# Fitting a nanobody to a LacI family regulator

How do you grip a surface that asks for several kinds of chemistry at once? Our site, on a LacI family transcriptional regulator from Burkholderiales, places a methionine-bearing N-terminal tail beside a cluster of carboxylates and a stretch of small and nonpolar residues. A binder has to cover the greasy parts without burying polar groups that have no partner. Every structure and binding effect you will see comes from computation, and none from measurement.

Here is the target: MSEMFNPPHPGETLREDVLPSLGLQVGEVADQLGVSRVTFSRVLNGRAGISPEMALRLEKWLGEERGGSAAAWLAQQAAYDLWQARKASKGRIARVKRLKTAVNGEGLALTM

And here is the starting nanobody: QVQLVESGGGLVQAGGSLRLSCAASGFELLFYYRHWYRQAPGKEREWVAAIRPSGKKKHYADSVKGRFTISRDNAKNTVYLQMNSLKPEDTAVYYCNVSNGFFAFGAENYWGQGTQVTVSA

Predicted starting complex, target first:
């Protein structure tokens, strides 16, 4: 299955979609999340990722009814990181050989 | 329970247009991204388009840019795919997807059952 091209950093989701829909300023959100404004601003600007602790804070803050589970925030972060890694390491990954084992003898590949 | 129902598929001649709809029901989906995917016979499912929760930014696969438009109506909890200038290679089952992320896998995501689009030469 092909995936969405160039998924945004989850901080962009917060800055562009979440905060505007709630009508809150960055400082208000940082205070409600219990983090410094600097810490939160780095996430919003893509300078820091969503840590597991930040994901838990966002989950508690938004609640189940808004669909902001910690797992969902971490998945968005992983999607961003994976896309960036695929782009940055395309040539290096292409050199990785398909798994081979001695089970099927010399020079064999596993049959699917 | 989140449920997604696609509609609007059908048979159309090349150059024609169709509008697909995806109605969602369940809990509030304000922060969920809405996607369209498609799967032609014998091929892997491929991503087609996405719209962010606010509706302000839309993304398209290169193969459909300029021909397809994704949109949403949050009051009806519905997402649309307007397909213009259809080509035979657009023939596929079209699926809508709702996720709290940009991948169709991972934490929270939901799929519809699909709607068939067939474009005749």
């Amino acid at each position: 299955m092909s995936e969405m091209f160039n998924p945004p950093h989850p901080g962009e989701t917060l800055r562009e979609d979440v905060l505007p829909s709630l009508g809150l300023q960055v400082g208000e959100v940082a205070d409600q999340l219990g983090v410094s404004r600097v810490t939160f601003s780095r996430v919003l600007n893509g300078r820091a990722g969503i840590s597991p602790e930040m994901a838990l804070r966002l989950e508690k803050w938004l609640g189940e009814e808004r669909g902001g589970s910690a797992a969902a925030w971490l998945a968005q972060q992983a999607a961003y990181d994976l896309w960036q890694a695929r782009k940055a390491s395309k040539g290096r990954i292409a050199r990785v050989k398909r798994l081979k084992t001695a089970v099927n003898g010399e020079g064999l590949a596993l049959t699917m | 329970q989140v449920q997604l129902v696609e509609s609007g598929g059908g048979l159309v001649q090349a150059g024609g247009s169709l509008r697909l709809s995806c109605a969602a029901s369940g809990f509030e989906l304000l922060f969920y991204y809405r996607h369209w995917y498609r799967q032609a016979p014998g091929k892997e499912r491929e991503w087609v388009a996405a719209i962010r929760p606010s509706g302000k930014k839309k993304h398209y696969a290169d193969s459909v840019k300029g021909r397809f438009t994704i949109s949403r109506d949050n009051a009806k909890n519905t997402v649309y795919l307007q397909m213009n200038s259809l080509k035979p290679e657009d023939t596929a089952v079209y699926y809508c997807n709702v996720s709290n992320g940009f991948f169709a896998f991972g934490a929270e995501n939901y799929w519809g059952q699909g709607t068939q689009v067939t474009v005749s030469a």

Numbering runs sequentially along each chain, with no antibody scheme. In the starting model, the nanobody's framework cradles the target's tail, CDR2 faces the acidic cluster, CDR1 lies against target Val18 and Leu62, and CDR3 reaches from the tail to the helix bearing target Gln76. All replacements are in the nanobody, and each round is compared with the best design so far, the incumbent.

## Tyr33→Ser + Gly101→Phe

Tyr33, in CDR1, hydrogen-bonds to target Thr13, while Gly101, in CDR3, grazes target Gln76. This pair is likely a setback for binding. The variant has no reliable docked position. Removing a ring could leave a gap, and adding one at a glycine could crowd the loop, but we cannot separate the two.

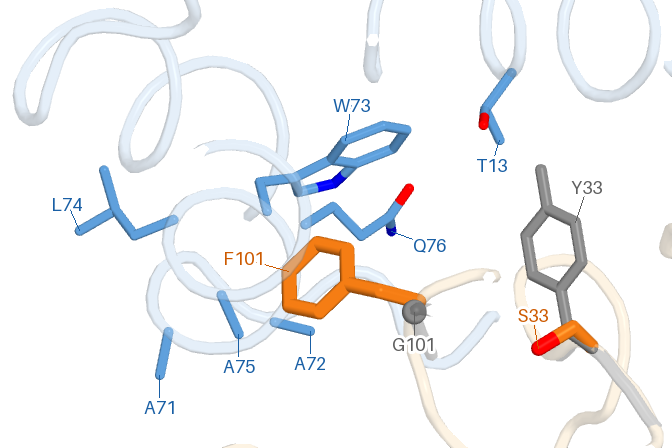
Tyr33→Ser + Gly101→Phe near target Thr13 and Gln76, overlaid on the earlier pose, with old side chains gray, new ones orange and target residues blue. In every panel, a dashed line is a polar contact in that particular model; the text goes by what most predictions agree on, which may be fewer bonds.

## Phe31→Tyr

Phe31, in CDR1, rests against target Val18, Leu62 and Arg66. It would seem that Phe31→Tyr leaves predicted affinity about where it was. The nanobody shifts, and the tyrosine lies on target Ser21 and Leu22. Binder Phe102 and Phe103 gain contacts while Tyr33 loses its hydrogen bond, so gains and losses may cancel. We keep the incumbent.

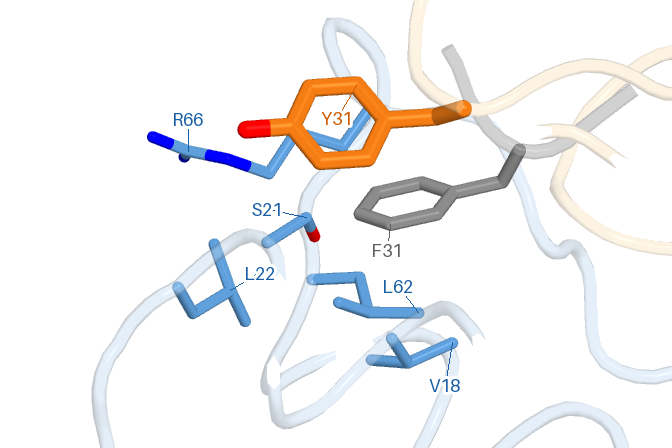
Phe31→Tyr with target Val18, Ser21, Leu22, Leu62 and Arg66.

## Leu30→Asn + Tyr33→Pro + Asn100→Ser

Leu30 touches target Ser21, Tyr33 bonds to target Thr13, and Asn100, in CDR3, meets target Ala72 and hydrogen-bonds to Gln76. Introducing these replacements is expected to lower binding. No dependable complex emerges. Proline removes a ring and restricts the backbone, which makes it one plausible culprit.

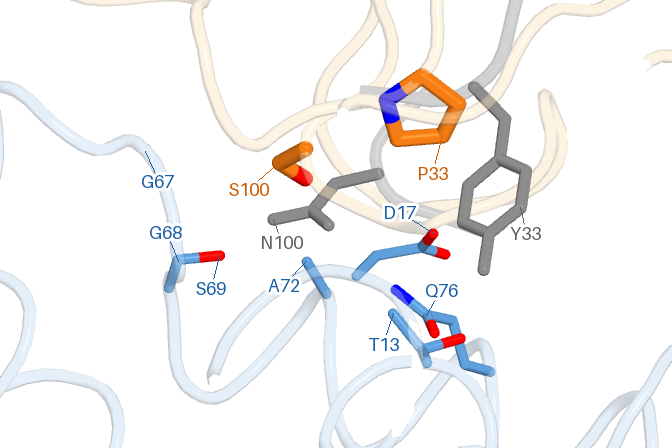
Tyr33→Pro and Asn100→Ser near target Thr13, Ala72 and Gln76.

## Arg52→Tyr + Ser54→Arg

We turn to CDR2, where Arg52 forms salt bridges with target Glu12 and Asp17, and Ser54 hydrogen-bonds to that same aspartate. Against the incumbent, the prediction is weaker binding. The model cannot place the variant with confidence. An arginine survives in the loop, so having a positive charge nearby is apparently not enough.

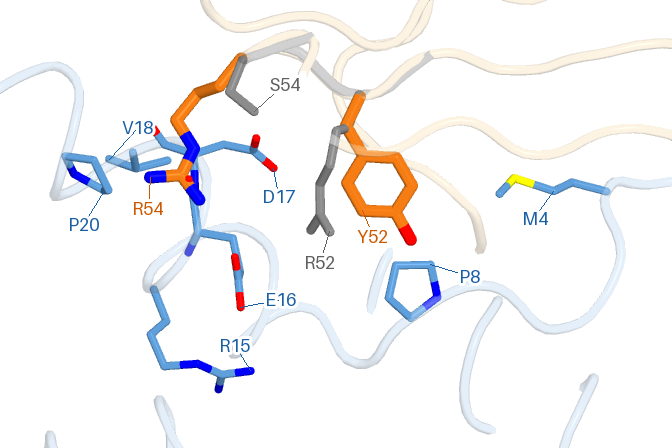
Arg52→Tyr + Ser54→Arg near target Glu16 and Asp17, overlaid on the earlier pose.

## Phe31→Tyr + Tyr33→Lys

Again we replace the rings that meet target Val18 and Thr13, respectively. The computed summary is a setback, with no trustworthy pose. Since Phe31→Tyr alone is tolerated, suspicion falls on the lysine, a flexible, charged substitute for a flat ring.

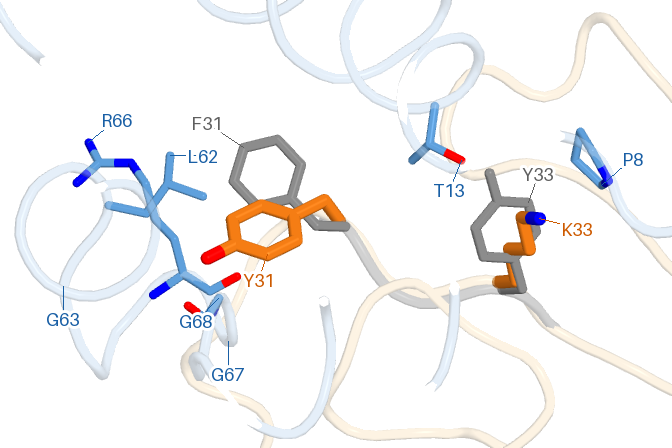
Phe31→Tyr + Tyr33→Lys near target Thr13, Leu62 and Arg66, overlaid on the earlier pose.

## Tyr33→Arg + Ser54→Ala + Phe102→Tyr

Tyr33 and Ser54 bond to target Thr13 and Asp17, and Phe102, in CDR3, lies on target Met4, Pro7 and Pro8. Judged against the incumbent, this trio confers diminished predicted binding. Its placement is uncertain. Two hydrogen-bonding side chains change and a nonpolar ring gains a hydroxyl, and any of these might matter.

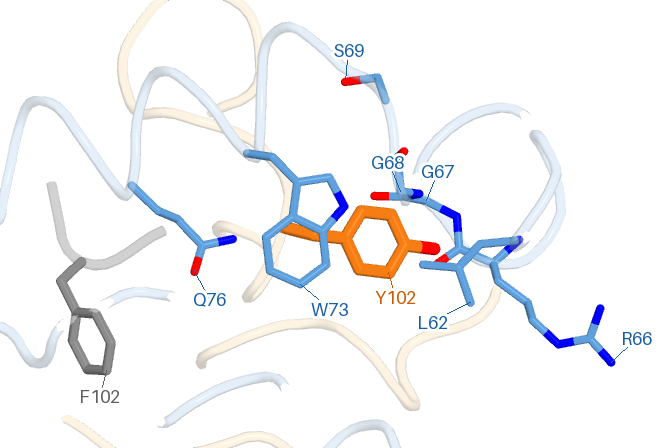
Phe102→Tyr near target Leu62, Trp73 and Gln76, overlaid on the earlier pose.

## Pro53→Phe + Gly106→Asp

Pro53, in CDR2, sits against target Asp17, and Gly106, in CDR3, only brushes target Ala75. The pair is likely a wash. Neither new side chain holds a lasting contact, which may be why both are tolerated. Binder Phe31 picks up target Trp73 while some contacts with the tail fade, and the incumbent stays.

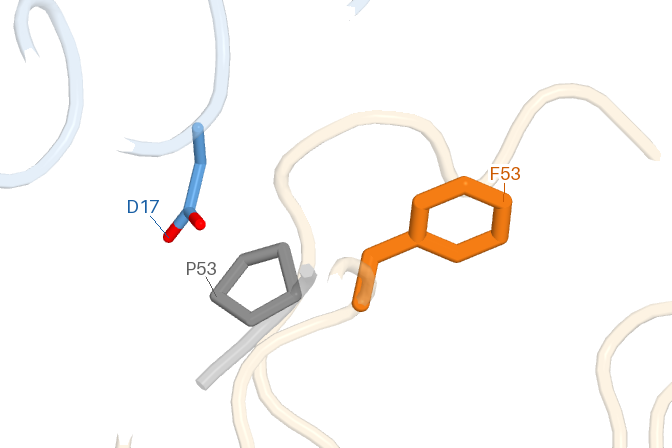
Pro53→Phe beside target Asp17.

## Arg52→Asp + Ser54→Ile

Arg52 and Ser54, remember, both engage target Asp17. It would seem that this pair leaves predicted affinity lower. There is no convincing docked structure. Plausibly the new carboxylate is repelled by the acidic cluster, and isoleucine has no hydroxyl to offer it.

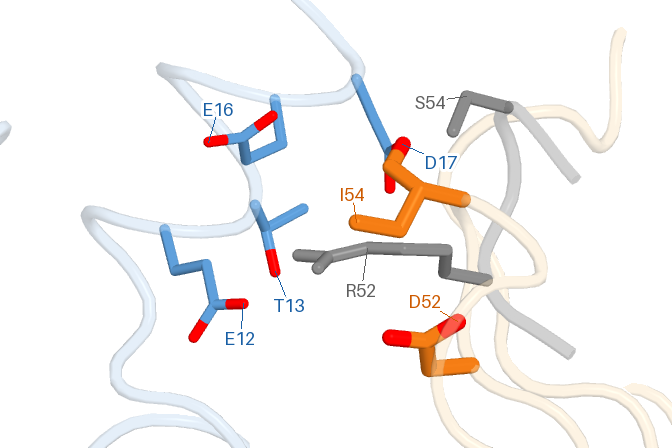
Arg52→Asp + Ser54→Ile near target Glu12, Glu16 and Asp17.

## Glu28→His + Phe31→Gln + Arg52→Tyr

Glu28, in CDR1, skims target Glu65 and Arg66, Phe31 covers target Val18 and Leu62, and Arg52 pairs with the acids. Introducing all three is predicted to lower binding. The model finds no secure arrangement, perhaps because a nonpolar anchor and the arginine's salt bridges go together.

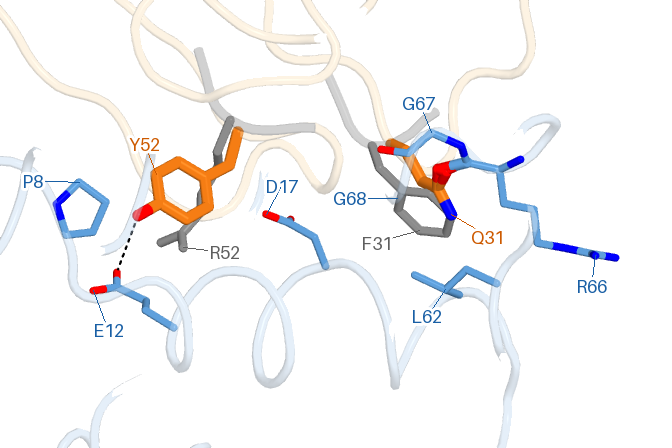
Phe31→Gln and Arg52→Tyr near target Glu12, Asp17, Leu62 and Arg66.

## Arg52→Ser

Now Arg52 changes alone, giving up its reach to target Glu12, Glu16 and Asp17. Compared with the incumbent, predicted binding is about equivalent. The serine hardly reaches Asp17, and binder Tyr33 and Asn100 each lose a hydrogen bond. The contacts don't explain this tolerance, though exposed salt bridges often earn little once you pay to displace their water. We retain arginine, but cannot blame the earlier setbacks on its loss alone.

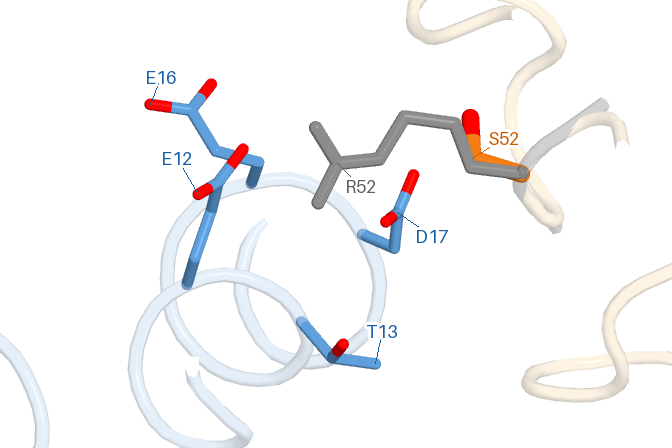
Arg52→Ser facing target Glu12, Glu16 and Asp17.

## Arg52→Met + Lys57→Asp

Arg52 and its CDR2 neighbor Lys57 both form salt bridges with target Glu12. In summary, the calculation gives a setback, and no credible pose. Since the arginine can be spared, a reasonable inference is that also reversing the lysine's charge makes the loop too negative for this patch.

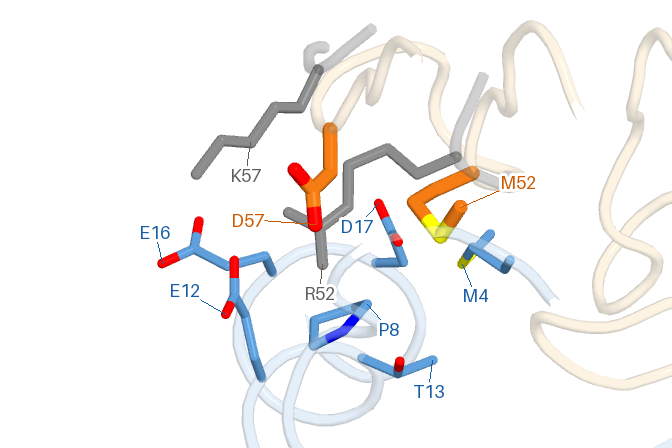
Arg52→Met + Lys57→Asp near target Glu12, Glu16 and Asp17.

## Phe105→His

Phe105, in CDR3, leans on Glu3 of the target's tail. Judged against the incumbent, Phe105→His confers improved predicted binding. The histidine settles against target Met1, while binder Tyr32 loses touch with target Gly67. A smaller, more polar ring may suit the charged end of the chain, although no new hydrogen bond appears. This variant becomes the incumbent.

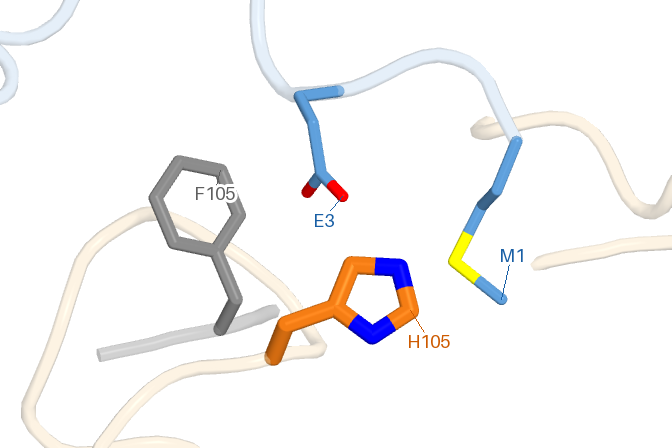
Phe105→His with target Met1 and Glu3.

## Arg52→His + Ser54→Tyr + His59→Met

In the new incumbent, Arg52 and Ser54 still hold target Asp17, and His59, also in CDR2, touches target Met4. This combination is likely a large setback. The variant cannot be docked reliably. Rings may fit poorly against the acidic helix, particularly in place of little Ser54, but no single replacement is isolated.

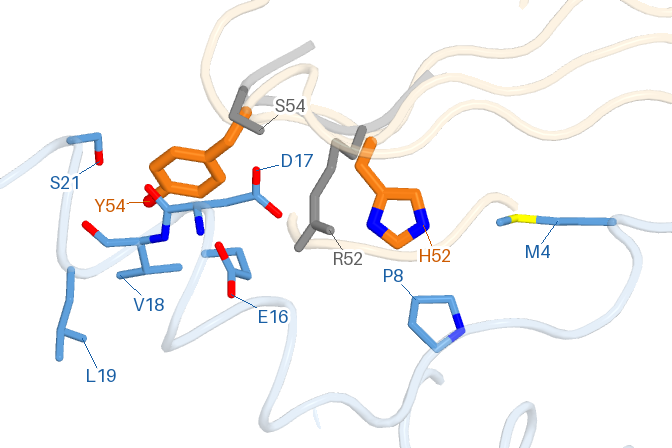
Arg52→His and Ser54→Tyr near target Glu16 and Asp17, overlaid on the earlier pose.

## Tyr33→Trp

Tyr33 now makes only glancing contact with target Met4, Pro8, Thr13 and Asp17. It would seem that Tyr33→Trp leaves modelled affinity essentially unchanged. The larger ring presses on Met4 and Pro8, but binder His35 loses Met4 and Asn100 loses its backbone bond to target Gln76. That looks like an even trade, and the incumbent stands.

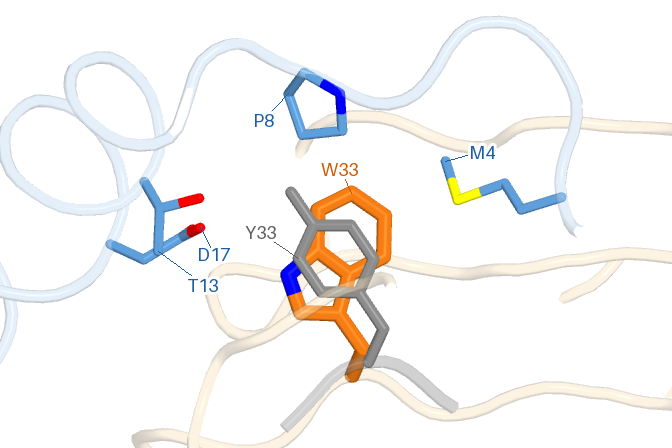
Tyr33→Trp with target Met4, Pro8, Thr13 and Asp17.

## Phe31→Gly + His35→Gln + His59→Tyr

Phe31 covers target Val18, Leu62, Gly67 and Gly68, while His35, in CDR1, and His59 both touch target Met4. Introducing this set is expected to lower binding. The pose shifts: Gly31 scarcely meets the target, Gln35 has no stable partner, and Tyr59 lies on target Phe5. Framework Tyr37 and Arg45 also let go of target Met1. Lost nonpolar packing probably outweighs the new contacts.

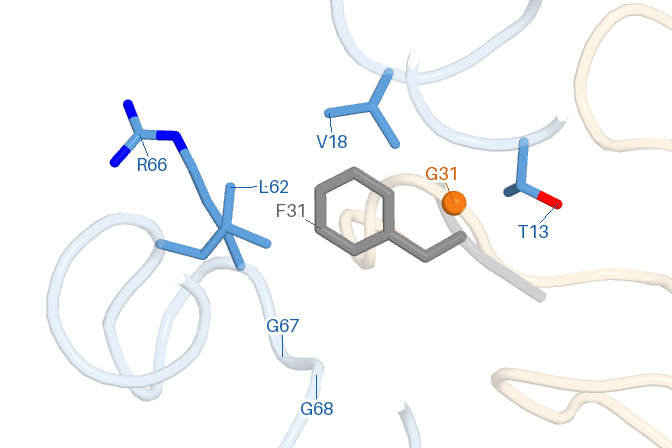
Phe31→Gly near target Thr13, Val18 and Leu62.

## Glu28→Gln + Tyr33→Ile + Ala104→Tyr

Glu28 and Tyr33 touch the target lightly, whereas Ala104, in CDR3, sits on target Met1 and bonds through its backbone to Glu3. Versus the incumbent, predicted binding is far weaker. No pose can be trusted. Tyrosine may crowd the tail, and isoleucine may be a poor stand-in for a ring.

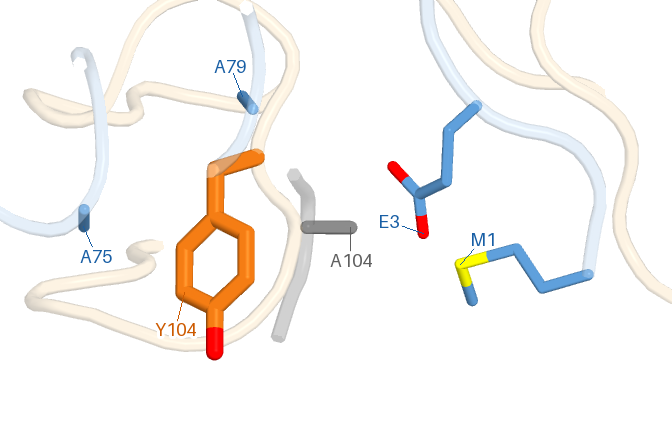
Ala104→Tyr near target Met1, Glu3, Ala75 and Ala79, overlaid on the earlier pose.

## Pro53→Leu + Asn100→Leu + Phe102→Ala

Pro53 rests on target Asp17. Asn100 touches target Ala72 and makes a backbone bond to Gln76, and Phe102 spans target Pro7, Pro8, Gln76 and Ala79. The computed summary is a large improvement, and we have a new incumbent.

Leu53 stays on Asp17, while Leu100 nestles among target Gly68, Ala72, Trp73 and Gln76. Ala102 touches target Met4 and Pro7, and its backbone bonds to Gln76. Binder Tyr32 also gains a hydrogen bond to the backbone of target Gly68. Leucine plausibly suits that largely nonpolar hollow better than an amide, and alanine may let the loop settle closer, but the credit belongs to the set.

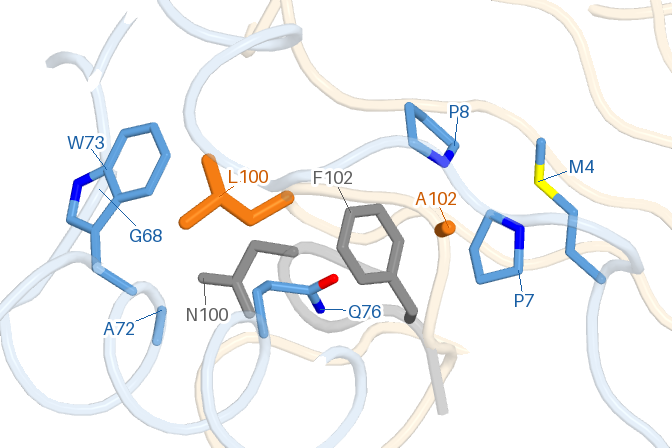
Asn100→Leu and Phe102→Ala with target Met4, Pro7, Ala72, Trp73 and Gln76.

## Leu30→Val + Tyr33→Trp

Leu30 now has no consistent partner, and Tyr33 both touches and hydrogen-bonds to target Thr13. Judged against the incumbent, this pair confers improved predicted binding, and we carry it forward. Val30 only grazes target Ser21. Trp33 covers target Met4 and Pro8 while keeping a bond to Thr13, although binder Ala102 gives up Met4 and Pro7. Tryptophan was neutral earlier, so it may now fill room left by Phe102, or the valine may contribute.

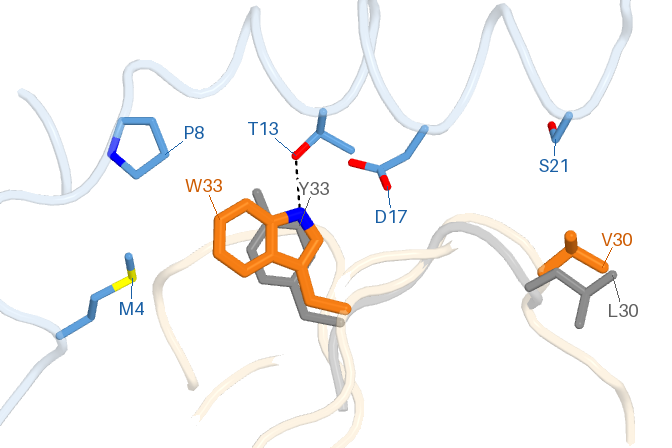
Leu30→Val + Tyr33→Trp with target Met4, Pro8, Thr13 and Ser21.

## Phe31→Tyr + Arg52→Leu + Phe103→Tyr

Phe31 lies on target Asp17, Val18, Leu62 and Arg66, and Arg52 bridges to target Glu12, Glu16 and Asp17. Phe103, in CDR3, is surrounded by target Glu3, Pro7, Gln76, Ala79, Tyr80 and Trp83. This trio is likely a large setback.

Tyr31 keeps most of its packing and bonds to target Ser21. Leu52 retains only Asp17, and Tyr103 only Glu3 and Ala79. Earlier designs tolerated Phe31→Tyr and the loss of arginine, so the hydroxyl at 103 is a natural suspect, though leucine among the acids could also cost something.

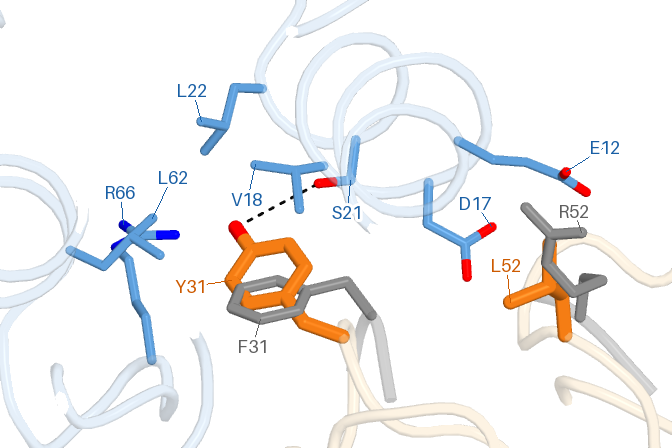
Phe31→Tyr and Arg52→Leu with target Glu12, Asp17, Val18 and Ser21.

## What this target wants

The best design overall carries Leu30→Val + Tyr33→Trp + Pro53→Leu + Asn100→Leu + Phe102→Ala + Phe105→His. It is predicted to bind far better than the start, with a confidently modelled interface.

Its sequence is: QVQLVESGGGLVQAGGSLRLSCAASGFELVFYWRHWYRQAPGKEREWVAAIRLSGKKKHYADSVKGRFTISRDNAKNTVYLQMNSLKPEDTAVYYCNVSLGAFAHGAENYWGQGTQVTVSA

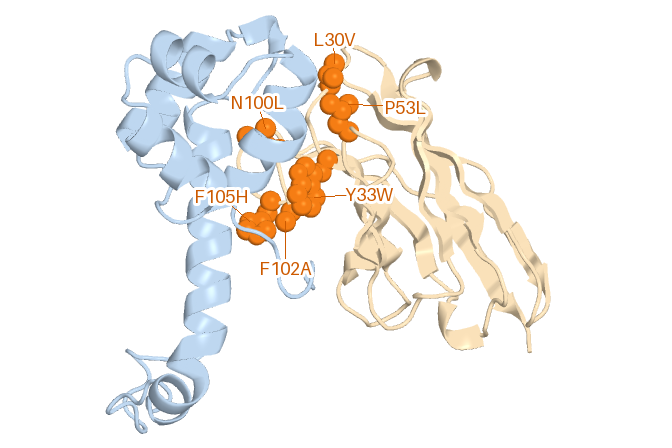
The final complex, with the target pale blue, the nanobody pale orange and side chains that differ from the start as orange spheres.

The predictions favor nonpolar packing edged with hydrogen bonds. In CDR1, that means an aromatic ring at 31 over target Val18 and Leu62, and another at 33, where tryptophan reaches target Met4, Pro8 and Thr13. In CDR3, they favor leucine at 100 against target Ala72 and Trp73, together with a small residue at 102, and phenylalanine at 103 beside target Tyr80 and Trp83. The target's tail is held by binder His105 and framework Tyr37, Glu44, Arg45, Trp47 and Trp111.

Facing the acidic cluster, the favored CDR2 has leucine at 53 and keeps Arg52, Ser54 and Lys57, although the arginine alone was dispensable in the starting design.

The predictions discourage negative charge at 52 or 57, replacing Ser54, removing the ring at 31 or 33, and tyrosine at 103 or 104. Each of those warnings comes from combined replacements, so treat them as cautions about this surface rather than rules for single residues.